# Side-chain swaps in a minibinder for a DUF2007 domain-containing protein

The surface that the binder covered on its target, a DUF2007 domain-containing protein, consisted mainly of one helix face and a neighboring loop. Both offered hydrophobic side chains, and acidic residues bordered the helix patch. The 79-residue minibinder lay across this surface with two helices.

Target sequence: MENNWTKVFSTEDPFTAEILKQGLSENDIPAVVMNQQDSSYKVFGTIHILVHPDNVEKANAYIKDNEIA

Starting binder: PSRAELIRMAEEKYQRNLEIIERFAEEHVAMAIRRVAAAGGPDAARELRRALRLTENAVNIIVDLANEIFRLELERILQ

The two are predicted to dock like this:
Amino acid sequence: MENNWTKVFSTEDPFTAEILKQGLSENDIPAVVMNQQDSSYKVFGTIHILVHPDNVEKANAYIKDNEIA
Amino acid sequence: PSRAELIRMAEEKYQRNLEIIERFAEEHVAMAIRRVAAAGGPDAARELRRALRLTENAVNIIVDLANEIFRLELERILQ
Repeated sequence: MENNWTKVFSTEDPFTAEILKQGLSENDIPAVVMNQQDSSYKVFGTIHILVHPDNVEKANAYIKDNEIA
Repeated sequence: PSRAELIRMAEEKYQRNLEIIERFAEEHVAMAIRRVAAAGGPDAARELRRALRLTENAVNIIVDLANEIFRLELERILQ
């Protein structure tokens, strides 16, 4: 998974992560959501969104154009 | 801690997670409504429906994750 795939976004808001993944998918940009669990009881630690290197520019443009925070 | 105490702690953590999920979902719904109110225009209803659909999809996925984490935590306690 991580051999070719590039992190384009990180958040502690799981809704932002899933909404971004769905938006990228609607624009034909497959994305992987990696929930890096730690020992924290907050459960929703840092979440990374990864895309294939070929799609990094498109993903970054989508994120900027849709004001993903 | 006893096994019973560990189970109670896991249940409390699960309830906190559900409360956090609810707050996130409510904020995303509120943001969608505010954007429609500010923008108006012919695309407002469509944009609201999309934002609510995406939020609802996220709720389902995140609740499923919280349920699975709780289940796995209980399994670890009970071995």

All structures and binding effects described here were computed, and none was measured in a laboratory.

In the starting model, target F15 sat among binder I21, F24, A25 and H28 from helix 1 and T55, A58, V59 and I62 from helix 2. Target loop residues V43 and F44 met a patch that included binder N17, I20, I21 and I69. At the other end of the site, target E26 formed salt bridges with binder R50 and R53. Each variant was made from, and compared with, the best design up to that point, called the parent.

## H28L

I'd call H28L a loser for predicted binding, by a wide margin. In the parent, H28 on helix 1 hydrogen-bonded to target D13 and rested against target F15, T16 and I19. With leucine, the binder could not be placed reliably on the target. Leucine offers hydrophobic surface but no side-chain hydrogen bond, so the link to the aspartate probably mattered. The parent was kept.

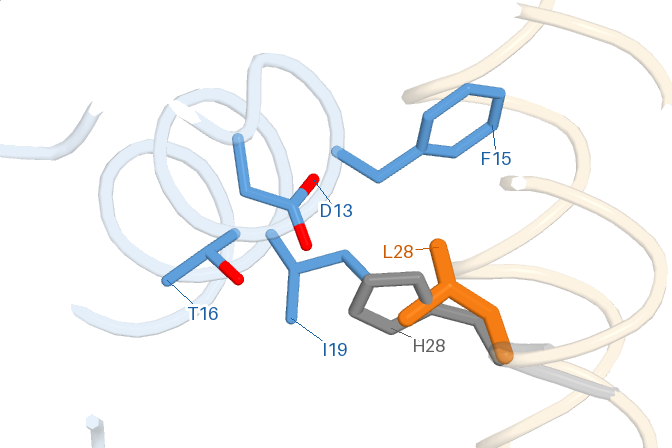
H28L laid onto the parent's pose, with the old side chain in gray, the new one in orange and target D13, F15, T16 and I19 in blue. Here and below, any dashes link polar atoms that lie close in one sampled model; the discussion ignores those that don't recur across predictions.

## K13W+F24N

The annotation for K13W+F24N was affinity-neutral in the prediction. On helix 1, K13 had only grazed target Y41, whereas tryptophan hydrogen-bonded to its backbone and leaned on target V43. Binder F24 had covered target D13, P14 and F15, but asparagine reached only F15, and binder T55 lost its own contact with that ring. A gain at one position may have offset a loss at the other, though neither swap was tested alone. Neither was carried forward.

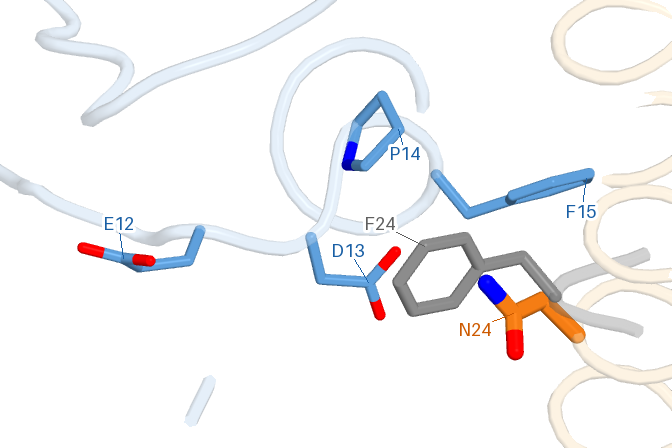
F24N with target E12, D13, P14 and F15.

## R76A

When R76A was introduced, predicted binding became much looser. R76 on helix 2 had no persistent contact with the target, yet the alanine variant yielded no dependable complex. The contacts did not explain this result, and the arginine stayed.

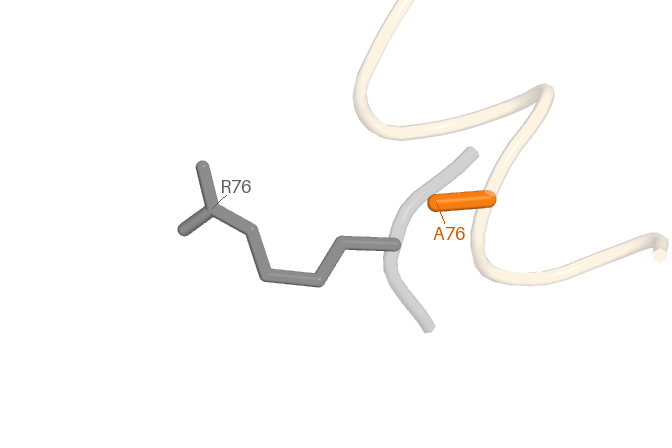
R76A, with no target residue close enough to be drawn.

## L65N

With L65N, the binder's predicted affinity for the target rose sharply. L65 on helix 2 had brushed target N35, and asparagine made similarly faint contact with target V43. The gains appeared elsewhere: binder K13 hydrogen-bonded to the backbone of target Y41, and binder A66 settled against target V43. A smaller, polar side chain may have let the target loop sit more snugly against both helices. This variant became the parent.

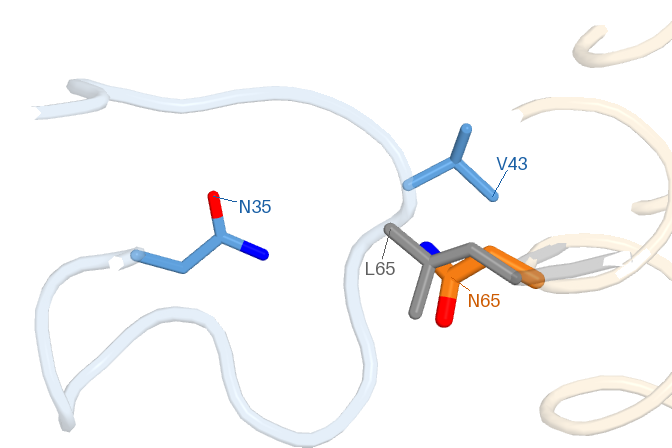
L65N with target N35 and V43.

## A25I

I'd count A25I a heavy loser for modelled binding. Both alanine and isoleucine at this helix 1 position touched target F15. After the swap, however, binder T55 lost that ring, binder A66 lost target V43, and binder E27 came close to the like-charged target D13. The branched side chain probably took up too much room and shifted the binder. Alanine was retained.

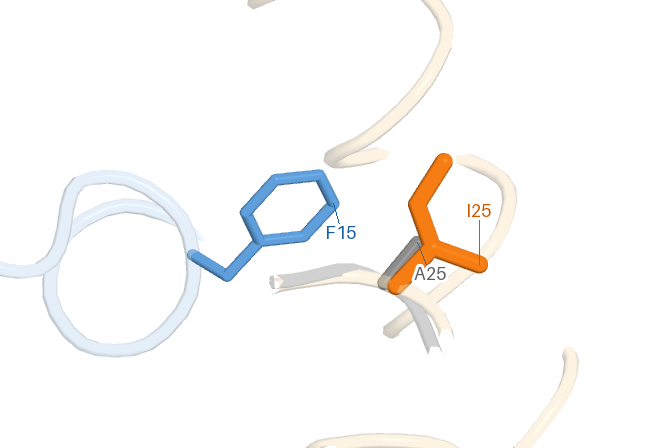
A25I with target F15.

## A58R

The computed annotation for A58R was strongly affinity-reducing. The methyl group of A58 on helix 2 had sat against target F15, and no credible bound arrangement emerged with arginine. A long, charged side chain likely could neither fit nor stay hydrated so close to the ring. The swap was dropped.

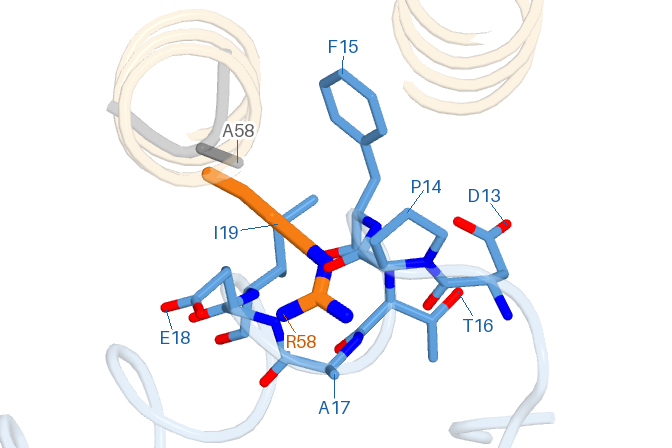
A58R laid onto the parent's pose, with target D13 through I19.

## R50I+R53N

Introducing R50I+R53N gave far looser binding in the prediction. In the parent's helix 2, R50 formed a salt bridge with target E26, while R53 only just reached it. The variant had no well-defined position on the target. Removing both positive charges beside the glutamate was a plausible cause, although the share of each swap was unknown. Both arginines stayed.

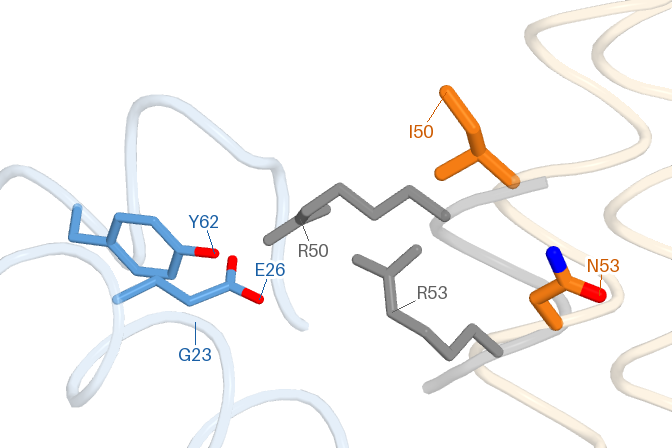
R50I+R53N with target G23, E26 and Y62.

## L54E

With L54E, computed affinity fell steeply. L54 on helix 2 had nestled against target I19 and Q22, and the glutamate variant could not be positioned with any certainty. The swap replaced a hydrophobic contact with a negative charge near target E26, so both lost packing and repulsion may have contributed. The parent was unchanged.

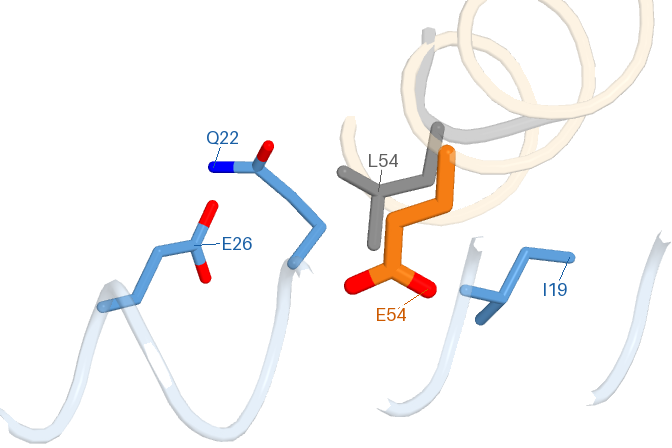
L54E laid onto the parent's pose, with target I19, Q22 and E26.

## E73F

I'd call E73F a severe loser for predicted binding. E73 on helix 2 had lain against target Y41, and phenylalanine left the modelled complex uncertain. Two aromatic rings can pack well together, so that contact alone did not explain the loss. Glutamate was kept.

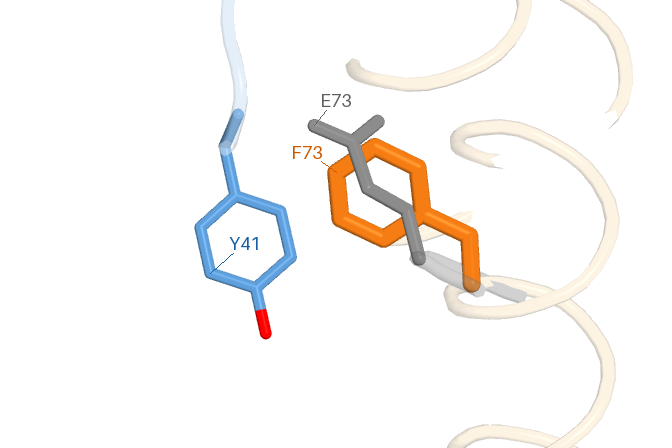
E73F laid onto the parent's pose, with target Y41.

## I20R

The annotation for I20R was affinity-enhancing in the model. Like the isoleucine it replaced on helix 1, arginine lay against target F44. Binder I69 gained a contact with target K42, while binder N17 lost target F44 and binder A66 lost target V43. Arginine can rest its long side chain on an aromatic ring while keeping its charge exposed to water, which may have suited this position. The new parent carried I20R+L65N.

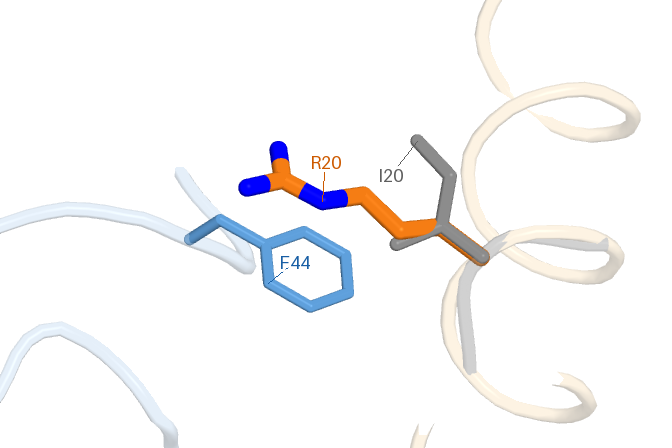
I20R with target F44.

## I69V

When I69V was introduced, predicted binding held about steady. I69 on helix 2 had touched target Y41, K42 and V43, and the shorter valine kept Y41 and V43. Binder N17 regained target F44 and binder A66 regained target V43, while binder R50 lost a hydrogen bond to target Y62. These changes seemed to balance, and the parent kept its isoleucine.

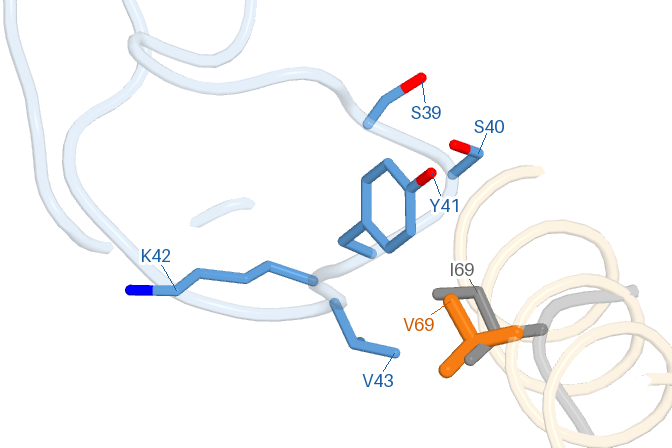
I69V with target S39, S40, Y41, K42 and V43.

## I62F+I69Y

With I62F+I69Y, expected affinity fell a long way. On helix 2, phenylalanine at 62 kept the contacts with target P14 and F15 and added target E18, which binder A58 also reached. Tyrosine at 69 held target Y41 but gave up K42 and V43. On helix 1, N17 lost target V43 and I21 lost target F44. The added bulk may have levered the binder away from the loop, but neither swap could be blamed alone. Both were discarded.

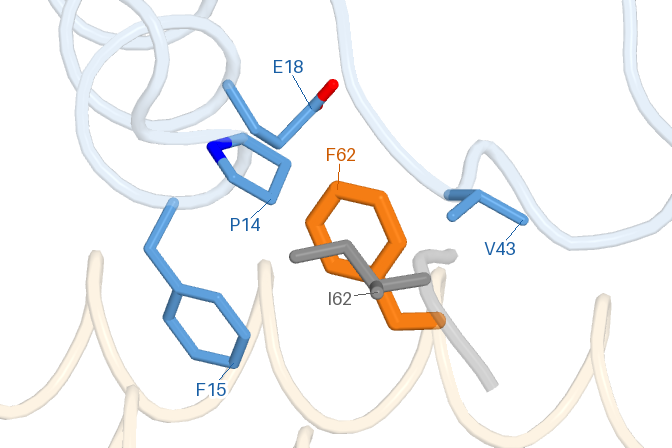
I62F with target P14, F15, E18 and V43.

## I21V+R50W

I'd rate I21V+R50W a major loser for computed binding. I21 on helix 1 had bridged target F15, V43 and F44, while R50 on helix 2 had paired with target E26 and hydrogen-bonded to target Y62. The variant gave no trustworthy bound structure. Valine shortened the hydrophobic bridge and tryptophan removed the charge, and either or both could have been responsible. The parent stood.

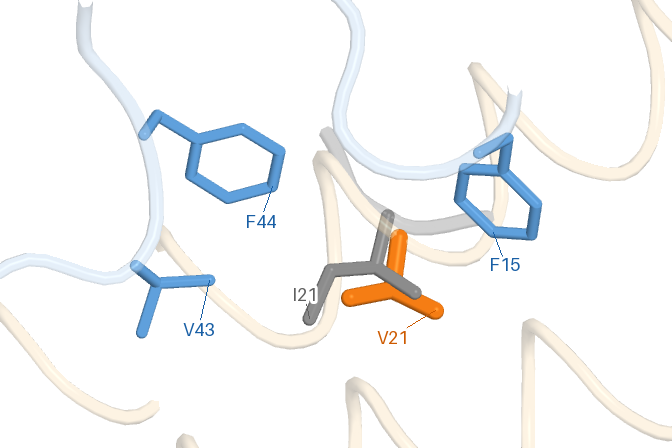
I21V with target F15, V43 and F44.

## K13I

The predicted annotation for K13I was strongly affinity-reducing. K13 on helix 1 only skimmed target Y41 in this parent, yet isoleucine left the binder's placement unresolved. Lysine and tryptophan had each hydrogen-bonded to the backbone of that tyrosine in earlier models, which an isoleucine side chain cannot do. A donor may therefore have been useful here, though the parent's faint contact was thin evidence. Lysine stayed.

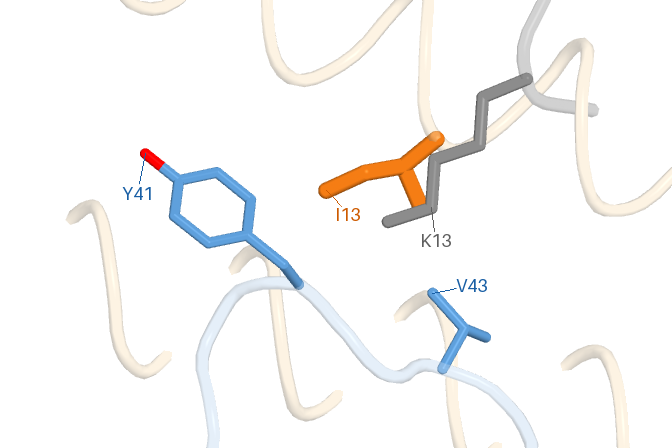
K13I with target Y41 and V43.

## F24V+V59A

Introducing F24V+V59A gave tighter predicted binding. On helix 1, F24 had spread across target D13, P14, F15 and F44, and valine kept just the two phenylalanines. On helix 2, alanine at 59 still touched target F15, and A58 gained target E18. Binder H28 lost its packing against target D13 but kept the hydrogen bond, and binder R50 lost its bond to target Y62. Smaller hydrophobic side chains may have let the helices seat better around target F15, although the credit could not be divided between the swaps. Both were carried into the parent.

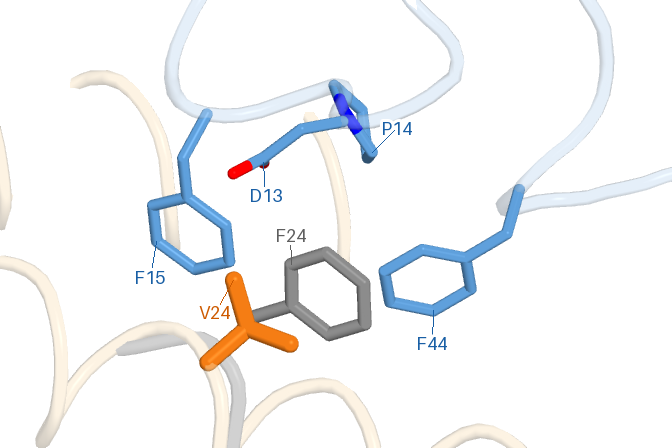
F24V with target D13, P14, F15 and F44.

## T55P

With T55P, modelled affinity dropped sharply. T55 had rested against target F15, and the proline variant produced no convincing complex. Proline lacks the backbone hydrogen that a helix uses for bonding, so it probably distorted helix 2 beside the ring. Threonine was kept.

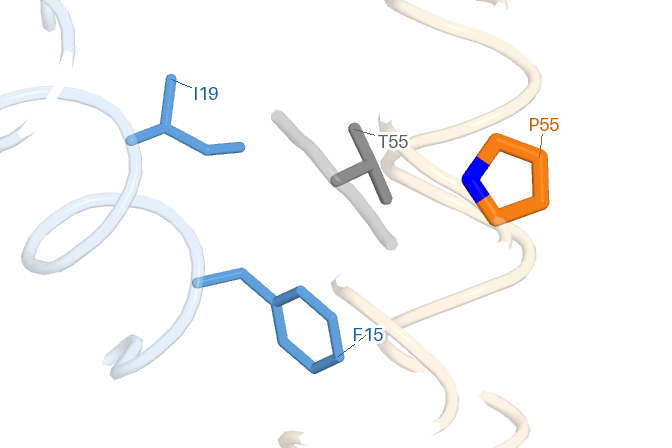
T55P laid onto the parent's pose, with target F15 and I19.

## I20R+F24V+V59A+L65N

The best design overall carried I20R+F24V+V59A+L65N. It ranked far above the start for predicted binding, and its interface was modelled with confidence.

Final binder: PSRAELIRMAEEKYQRNLERIERVAEEHVAMAIRRVAAAGGPDAARELRRALRLTENAANIIVDNANEIFRLELERILQ

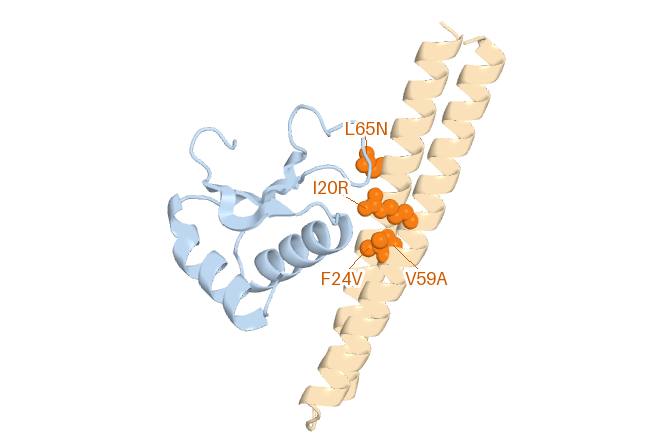
The whole final complex, with the target in pale blue, the binder in pale orange and the side chains of I20R+F24V+V59A+L65N as orange spheres.

## What this target wants from a binder

The predictions favored a close, largely hydrophobic enclosure of target F15 by binder I21, V24, A25, T55, A58, A59 and I62, with binder L54 covering target I19 and Q22. Compact side chains suited this center. Alanine fared much better than the larger replacements at 25 and 58, and shrinking 24 and 59 together helped. Around it, the models favored binder H28 as a hydrogen-bond partner for target D13, and arginines at 50 and 53 facing target E26, though neither arginine was swapped alone.

Along the target loop, the predictions favored arginine at binder position 20 against target F44, asparagine over leucine at 65, and either isoleucine or valine at 69. They also supported keeping binder K13, E73 and R76, for reasons the contacts left unclear.

The changes to avoid, on these predictions, were added bulk beside target F15, glutamate at binder position 54, proline at 55, and loss of the polar partners for target D13 and E26. Aromatic side chains at both 62 and 69 also fared poorly, gaining contact with the target helix while giving up much of the loop.